# Tuning a nanobody against an actinomycete thioredoxin

An arginine stands out on a helix of the target, the thiol reductase thioredoxin from Actinomycetota, offering a positive charge, hydrogen-bond donors and a long stem to pack against. The binder designed for this site was a 120-residue nanobody. Every structure here was modelled, and each verdict rests on a computed assessment of the interface rather than an affinity measurement.

Target sequence: MLVFFWSERSGPARRMESLLAHLARKERERLRVRRVDVDASPEVAERFKVEVVPTLVLVKNKQALARLEGRTSAPRIEAMLEPHLPPVLALA

Starting nanobody: QVQLQESGGGLVQAGGSLRLSCAASGSTFGIDVMGWYRQAPGKQRELVAAIYRSGDIEYANSVKGRFTISRDNAANTVYLQMNSLKPEDTAVYYCNVLRNIGAPTYRIYWGQGTQVTVSS

Modelled complex:
């Protein structure tokens, strides 16, 4: 599961939301995307030690496997995900 | 690193007033947003008011006309003047600061919270 940590007070997140919506559609069989407002759910942000927004955290079995802090791009997100996603061949 | 010191909470009768203060110290360069959130027992934390370095202000609908947020940029201090208090305003009030560390990237700081209790 990819978790997007953000704050409404930090300004519009429209570019990141568009990137994540695209990835969620592209990888809907291998990846789930969840969004956390750190202002409304500070306990979740504390659990994953998120002190910076925007932050992406890849979570599996309640553990953070990887994270990206700050501005990023689709290629960087995909590079972070690739080692942790199940192979497509296993789905056939 | 930013430290937040909150003050001004307490017990007040309905219709009364309180003024909350939150002073930021330490690495205070780039503080773009200061604000107040509150959390009542069994509820999620909610925005009360936010004030931007530009001077833009945001209020929750439930407090408009009763609460006034202001900031002293030289002192890195945010204030919340709370008038016409109601029992439903009872909550822990948290100071919140967003420090710009390279837009659109922000570091987030929370105060420890101050209790506001409004008796009927």
């Amino acid at each position: 599961m990819l978790v997007f940590f953000w704050s409404e007070r930090s300004g519009p997140a429209r570019r990141m939301e568009s990137l994540l919506a695209h990835l969620a559609r592209k990888e809907r069989e291998r990846l789930r995307v969840r969004r956390v407002d750190v202002d409304a759910s500070p306990e979740v942000a504390e659990r994953f030690k998120v002190e910076v927004v925007p932050t992406l955290v890849l979570v599996k079995n309640k553990q953070a496997l990887a994270r990206l802090e700050g501005r990023t791009s689709a290629p960087r997100i995909e590079a972070m995900l690739e080692p942790h996603l199940p192979p497509v061949l296993a789905l056939a | 690193q930013v430290q937040l010191q909150e003050s001004g909470g307490g017990l007040v009768q309905a219709g009364g007033s309180l003024r909350l203060s939150c002073a930021a110290s330490g690495s205070t360069f780039g503080i773009d947003v200061m604000g107040w959130y509150r959390q009542a027992p069994g509820k999620q934390r909610e925005l009360v008011a936010a004030i931007y370095r530009s001077g833009d202000i945001e209020y929750a609908n439930s407090v408009k006309g009763r609460f006034t947020i202001s900031r002293d940029n030289a002192a890195n201090t945010v204030y919340l003047q709370m008038n016409s208090l109601k029992p439903e305003d009872t909550a822990v009030y948290y100071c919140n600061v967003l420090r710009n560390i390279g837009a659109p990237t922000y570091r987030i700081y929370w105060g420890q919270g101050t209790q506001v209790t409004v008796s009927s």

Residues are numbered sequentially along each chain, without an antibody numbering scheme. In the starting model, the nanobody's CDR2 met that arginine, target R9. CDR3 ran along the target's E51–V53 loop, and framework residues covered target D39 and P42. Each mutant was built on and compared with the reference, the best design up to that point.

## R107H

R107H was predicted to be severely damaging. In the reference, R107 of CDR3 formed a salt bridge with target E51, whereas the mutant could not be placed reliably on the target. Histidine is shorter than arginine and mostly uncharged at neutral pH, so it probably could not sustain that pairing.

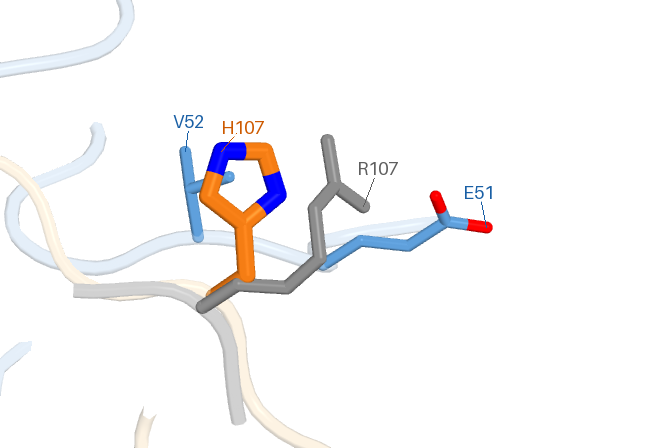
R107H beside target E51 and V52, with the old side chain in gray, the new one in orange and target residues in blue. Here and below, any dashes link polar atoms that lie close in one sampled model; the text follows the consensus of the predictions, so the two can differ.

## Y106L/R107L

Y106L/R107L scored far below the reference. In CDR3, Y106 had rested against target S10 and made a backbone hydrogen bond with target V53, while R107 paired with E51. The leucines removed both a ring and a charge, and no dependable binding mode emerged. Either change could have been responsible.

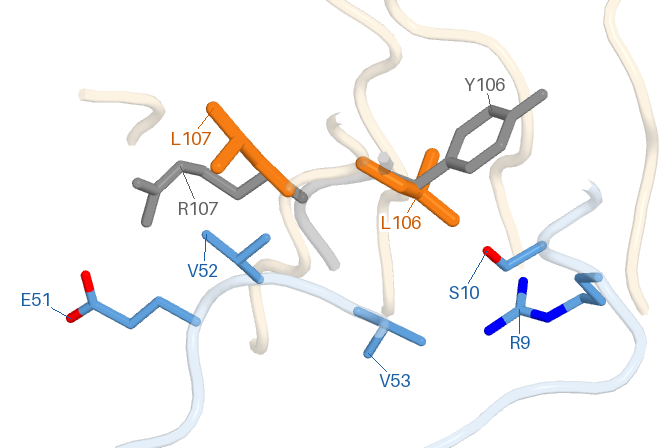
Y106L/R107L with target R9, S10, E51, V52 and V53.

## I108N

I108N greatly underperformed in silico. I108 of CDR3 had lain against target V38 and V53, its backbone hydrogen-bonded to that of E51. The mutant's placement was uncertain. Asparagine retains the same backbone groups, so the likelier problem was a polar amide facing two hydrophobic valines.

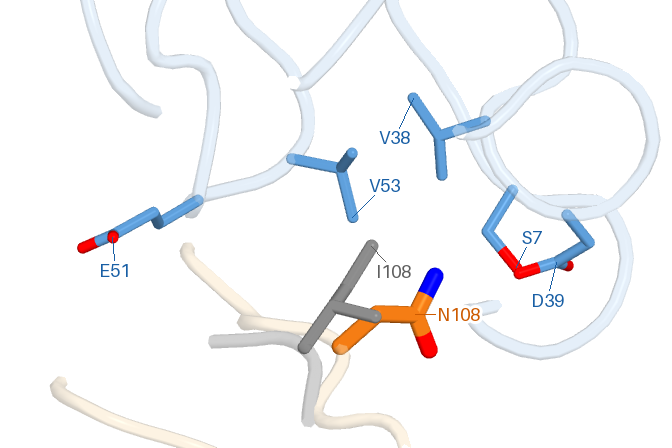
I108N laid onto the earlier design's pose, with target S7, V38, D39, E51 and V53.

## Y52D

Y52D was computed to be highly unfavorable. Y52 of CDR2 had hydrogen-bonded to target R9, and with aspartate there the model found no convincing complex. An acid might seem a natural partner for arginine, but this short one may have lacked the reach and surface of the ring.

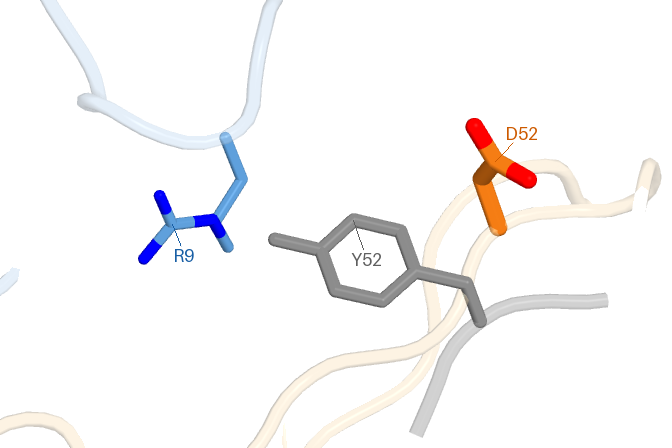
Y52D with target R9.

## V33E/Y106A

V33E/Y106A was predicted to bind much more weakly. V33 of CDR1 had only grazed target R9, while Y106 leaned on S10. The mutant had no well-defined orientation on the target. Losing the ring and crowding a charge next to R9 were both plausible causes.

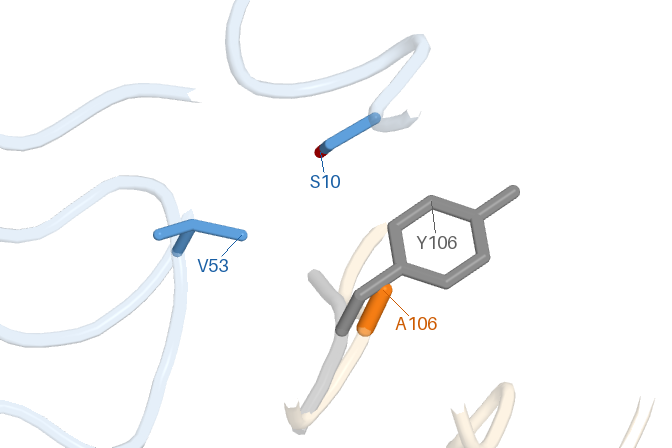
The Y106A change with target S10 and V53.

## R107N

R107N also fell far below the reference. The salt bridge to target E51 was no longer possible, and the modelled complex became unreliable. With histidine and asparagine each failing as single changes, polarity alone seemed insufficient here: the position probably needed arginine's charge, its length or both.

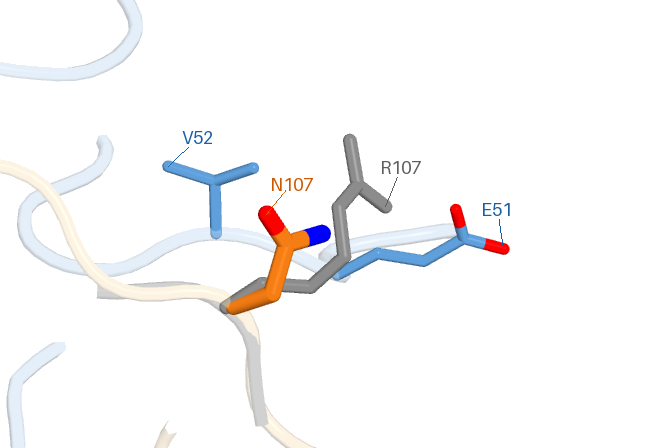
R107N with target E51 and V52.

## V33T/L98M

V33T/L98M underperformed in silico, clearly though less drastically than the earlier mutants. L98 of CDR3 had sat against target R9 and S10, with V33 at the fringe of R9. Threonine adds polarity and methionine adds flexibility, either of which might loosen the fit. The mutant's position was too uncertain to say more.

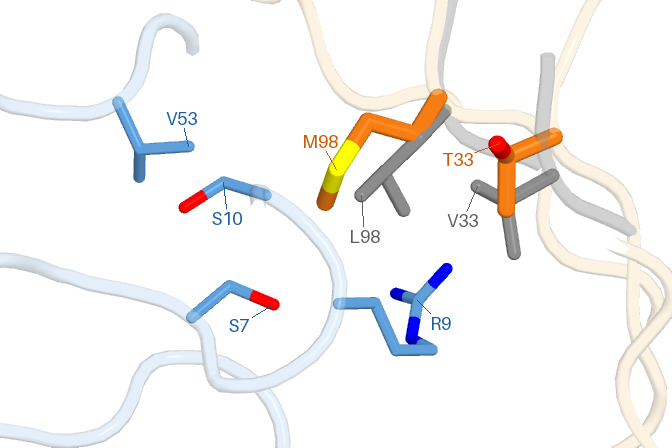
V33T/L98M with target S7, R9, S10 and V53.

## A103Y

A103Y outperformed the reference in silico. Neither alanine nor tyrosine at this CDR3 position touched the target consistently. New contacts appeared elsewhere: framework Q44 met target A40 and hydrogen-bonded to S41, and R107 settled against target V52. The ring may have influenced the loop's shape, but its own contacts did not explain the gain. This mutant became the reference.

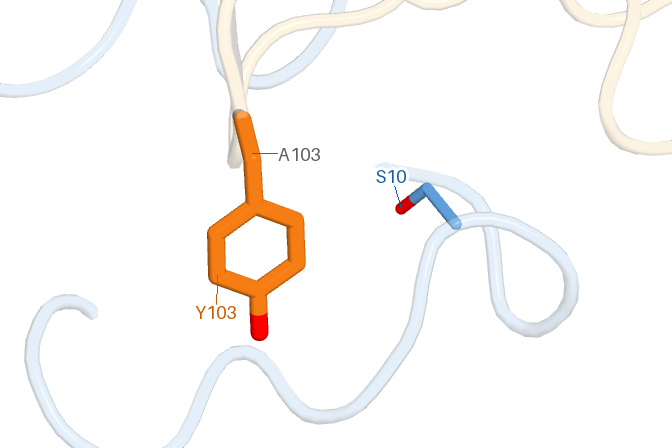
A103Y with target S10.

## Y52Q/T105H

Y52Q/T105H was predicted to be very damaging. Y52 had hydrogen-bonded to target R9, and T105 of CDR3 had nestled against target G70. The mutant yielded no trustworthy arrangement. Glutamine gave up an aromatic surface, while histidine may have been too bulky beside G70, and their effects could not be separated.

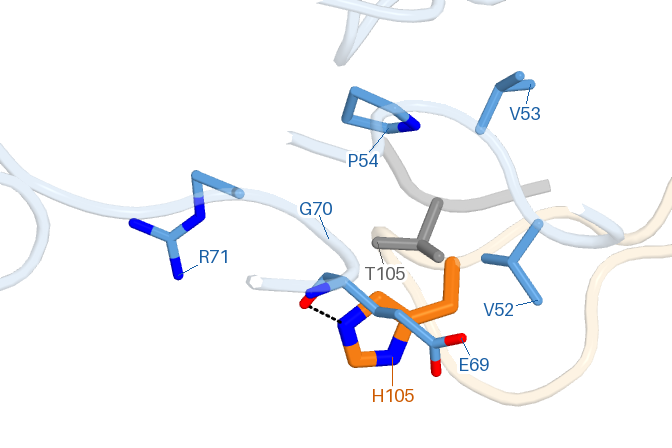
The T105H change with target V52, V53, P54, E69, G70 and R71.

## Y106S

Y106S scored far below the reference. This time the tyrosine was replaced alone, and again the nanobody could not be positioned with confidence. Serine could in principle keep the backbone bond to target V53, which suggested that the large side chain against S10 was what mattered. That reading also fit the leucine and alanine double mutants.

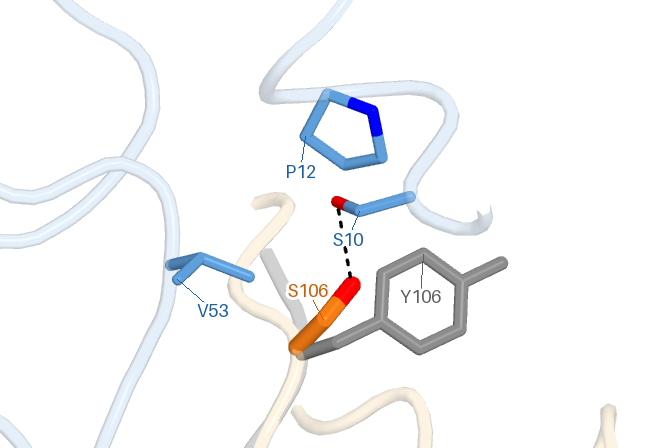
Y106S with target S10, P12 and V53.

## P104G

P104G was predicted to be tolerated, with essentially no net effect. P104 of CDR3 had rested on target R71, whereas glycine merely brushed target V53 and P54. Binder T105 gained contact with target V52 as I101 lost it, and the hydrogen bond from Y52 to R9 disappeared. Apparently neither the proline's rigidity nor that bond was essential. The reference kept P104.

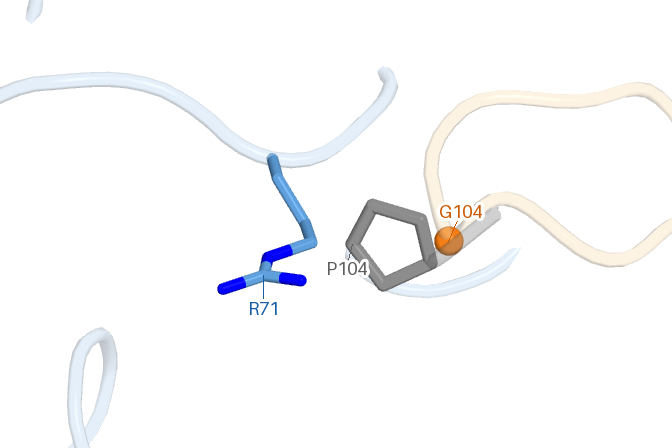
P104G with target R71.

## A50T

A50T was predicted to bind much more tightly. Alanine at this CDR2 position had hardly reached target R9, but threonine packed against it, and binder V33 now did too. Framework Y37 shifted its hydrogen bond to the backbone of target D39 and gained contact with P42, while Q44 let go of A40 and S41. The slightly larger, branched side chain probably filled a gap beside the arginine. A50T joined A103Y in the reference.

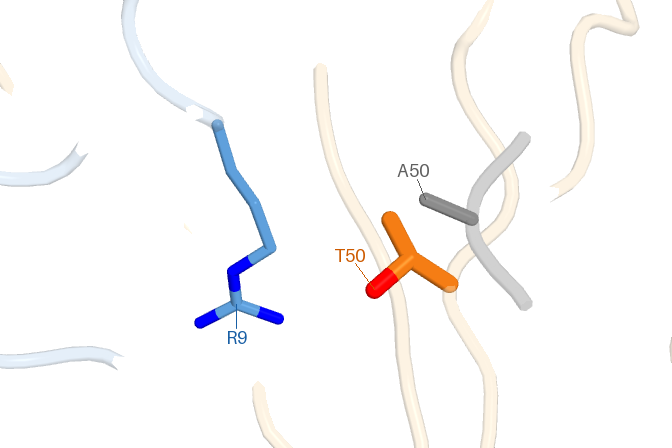
A50T with target R9.

## N96D/Y103F

N96D/Y103F was computed to be strongly unfavorable. N96 of CDR3 had hydrogen-bonded to target R9, while Y103 by now lightly touched target S10 and P12. No reliable complex was obtained. Aspartate may have been repelled by nearby target D39, but the loss of the tyrosine hydroxyl could not be ruled out.

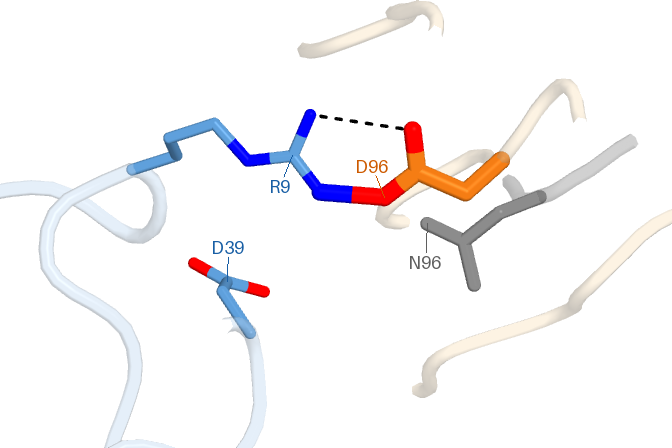
The N96D change with target R9 and D39.

## Y52W/P104R

Y52W/P104R scored above the reference. Tryptophan kept the packing that Y52 made against target R9 and added a hydrogen bond to its backbone, a role suited to the indole NH. R104 exchanged proline's contact with target R71 for a hydrogen bond to the backbone of P12. Binder Y37 lost a hydrogen bond to R9. Either change might have supplied the gain, and both were carried forward.

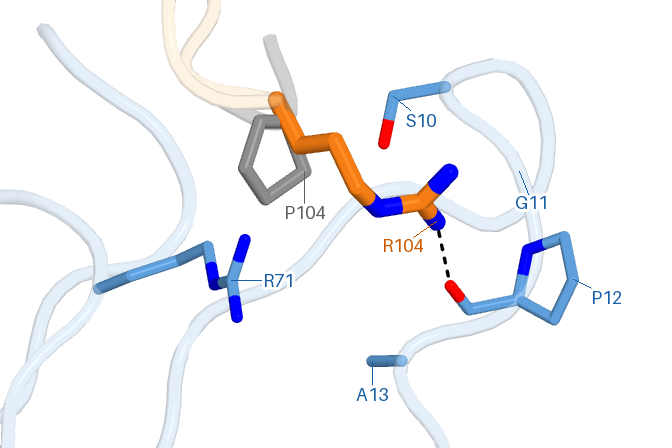
The P104R change with target S10, G11, P12, A13 and R71.

## R104H

R104H scored about level with the reference. In place of arginine's bond to the P12 backbone, histidine lay against target R71 and hydrogen-bonded to it. Together with the glycine mutant, this suggested a permissive position with interchangeable contacts. R104 was retained.

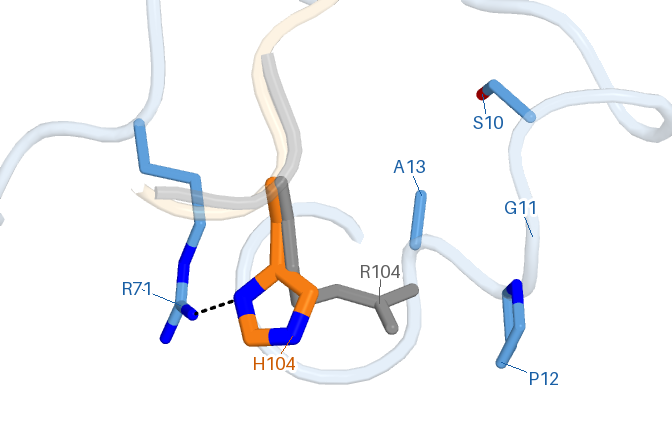
R104H with target S10, G11, P12, A13 and R71.

## W52Q

W52Q was predicted to bind far more weakly. Tryptophan had covered target R9 and bonded to its backbone, whereas glutamine made no lasting contact. The framework also loosened: Y37 lost its hold on the D39 backbone and P42, and R45 its backbone hydrogen bond to target E43, although I108 gained contact with V38. As with aspartate, the missing aromatic surface seemed the likeliest cause.

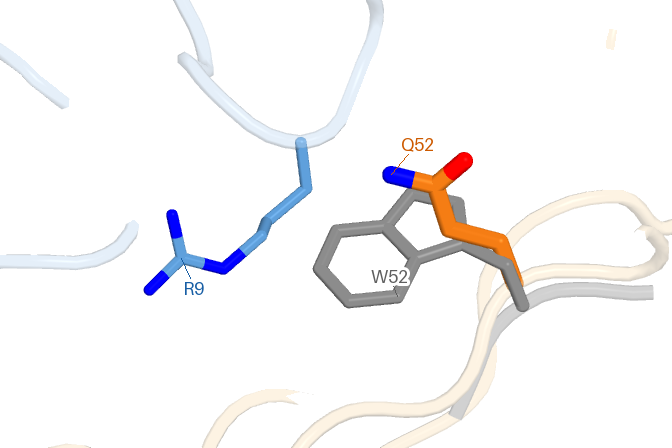
W52Q with target R9.

## The resulting design

The best design was A50T/Y52W/A103Y/P104R. It scored far above the starting nanobody, and its interface was modelled with confidence.

Final nanobody: QVQLQESGGGLVQAGGSLRLSCAASGSTFGIDVMGWYRQAPGKQRELVATIWRSGDIEYANSVKGRFTISRDNAANTVYLQMNSLKPEDTAVYYCNVLRNIGYRTYRIYWGQGTQVTVSS

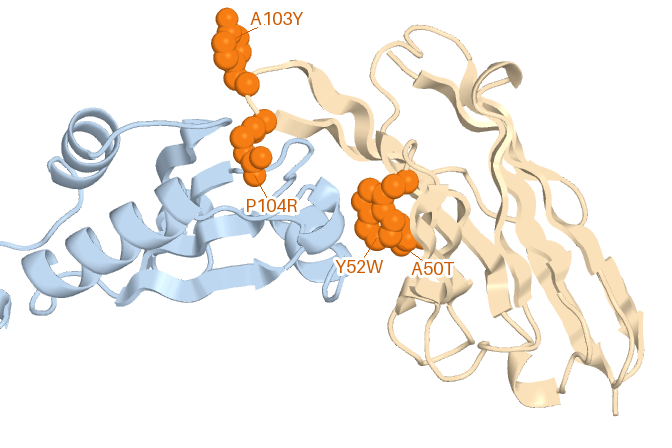
The final complex, with the target in pale blue, the nanobody in pale orange and side chains that differ from the start as orange spheres.

## What this target wants from a binder

Above all, the predictions favored a snug enclosure for target R9, formed by binder V33, L47, T50, W52 and L98, with a hydrogen bond from N96. Threonine outperformed alanine at position 50, and position 52 did best with an aromatic ring. Every mutant that put a new acid near R9 fared badly, although only Y52D tested this alone.

Along the target's E51–V53 loop, the models favored backbone pairing supported by a large aromatic residue at binder position 106, arginine at 107 opposite E51, and a hydrophobic residue at 108. Framework Y37, R45 and W110 completed the interface around target D39, P42, E43 and E46, but were never varied. Tyrosine was preferred over alanine at 103 for unclear reasons, and 104 accepted very different side chains.

The changes to avoid, by these predictions, were replacing the rings at 52 and 106 with smaller side chains, removing the positive charge at 107, and making 108 polar.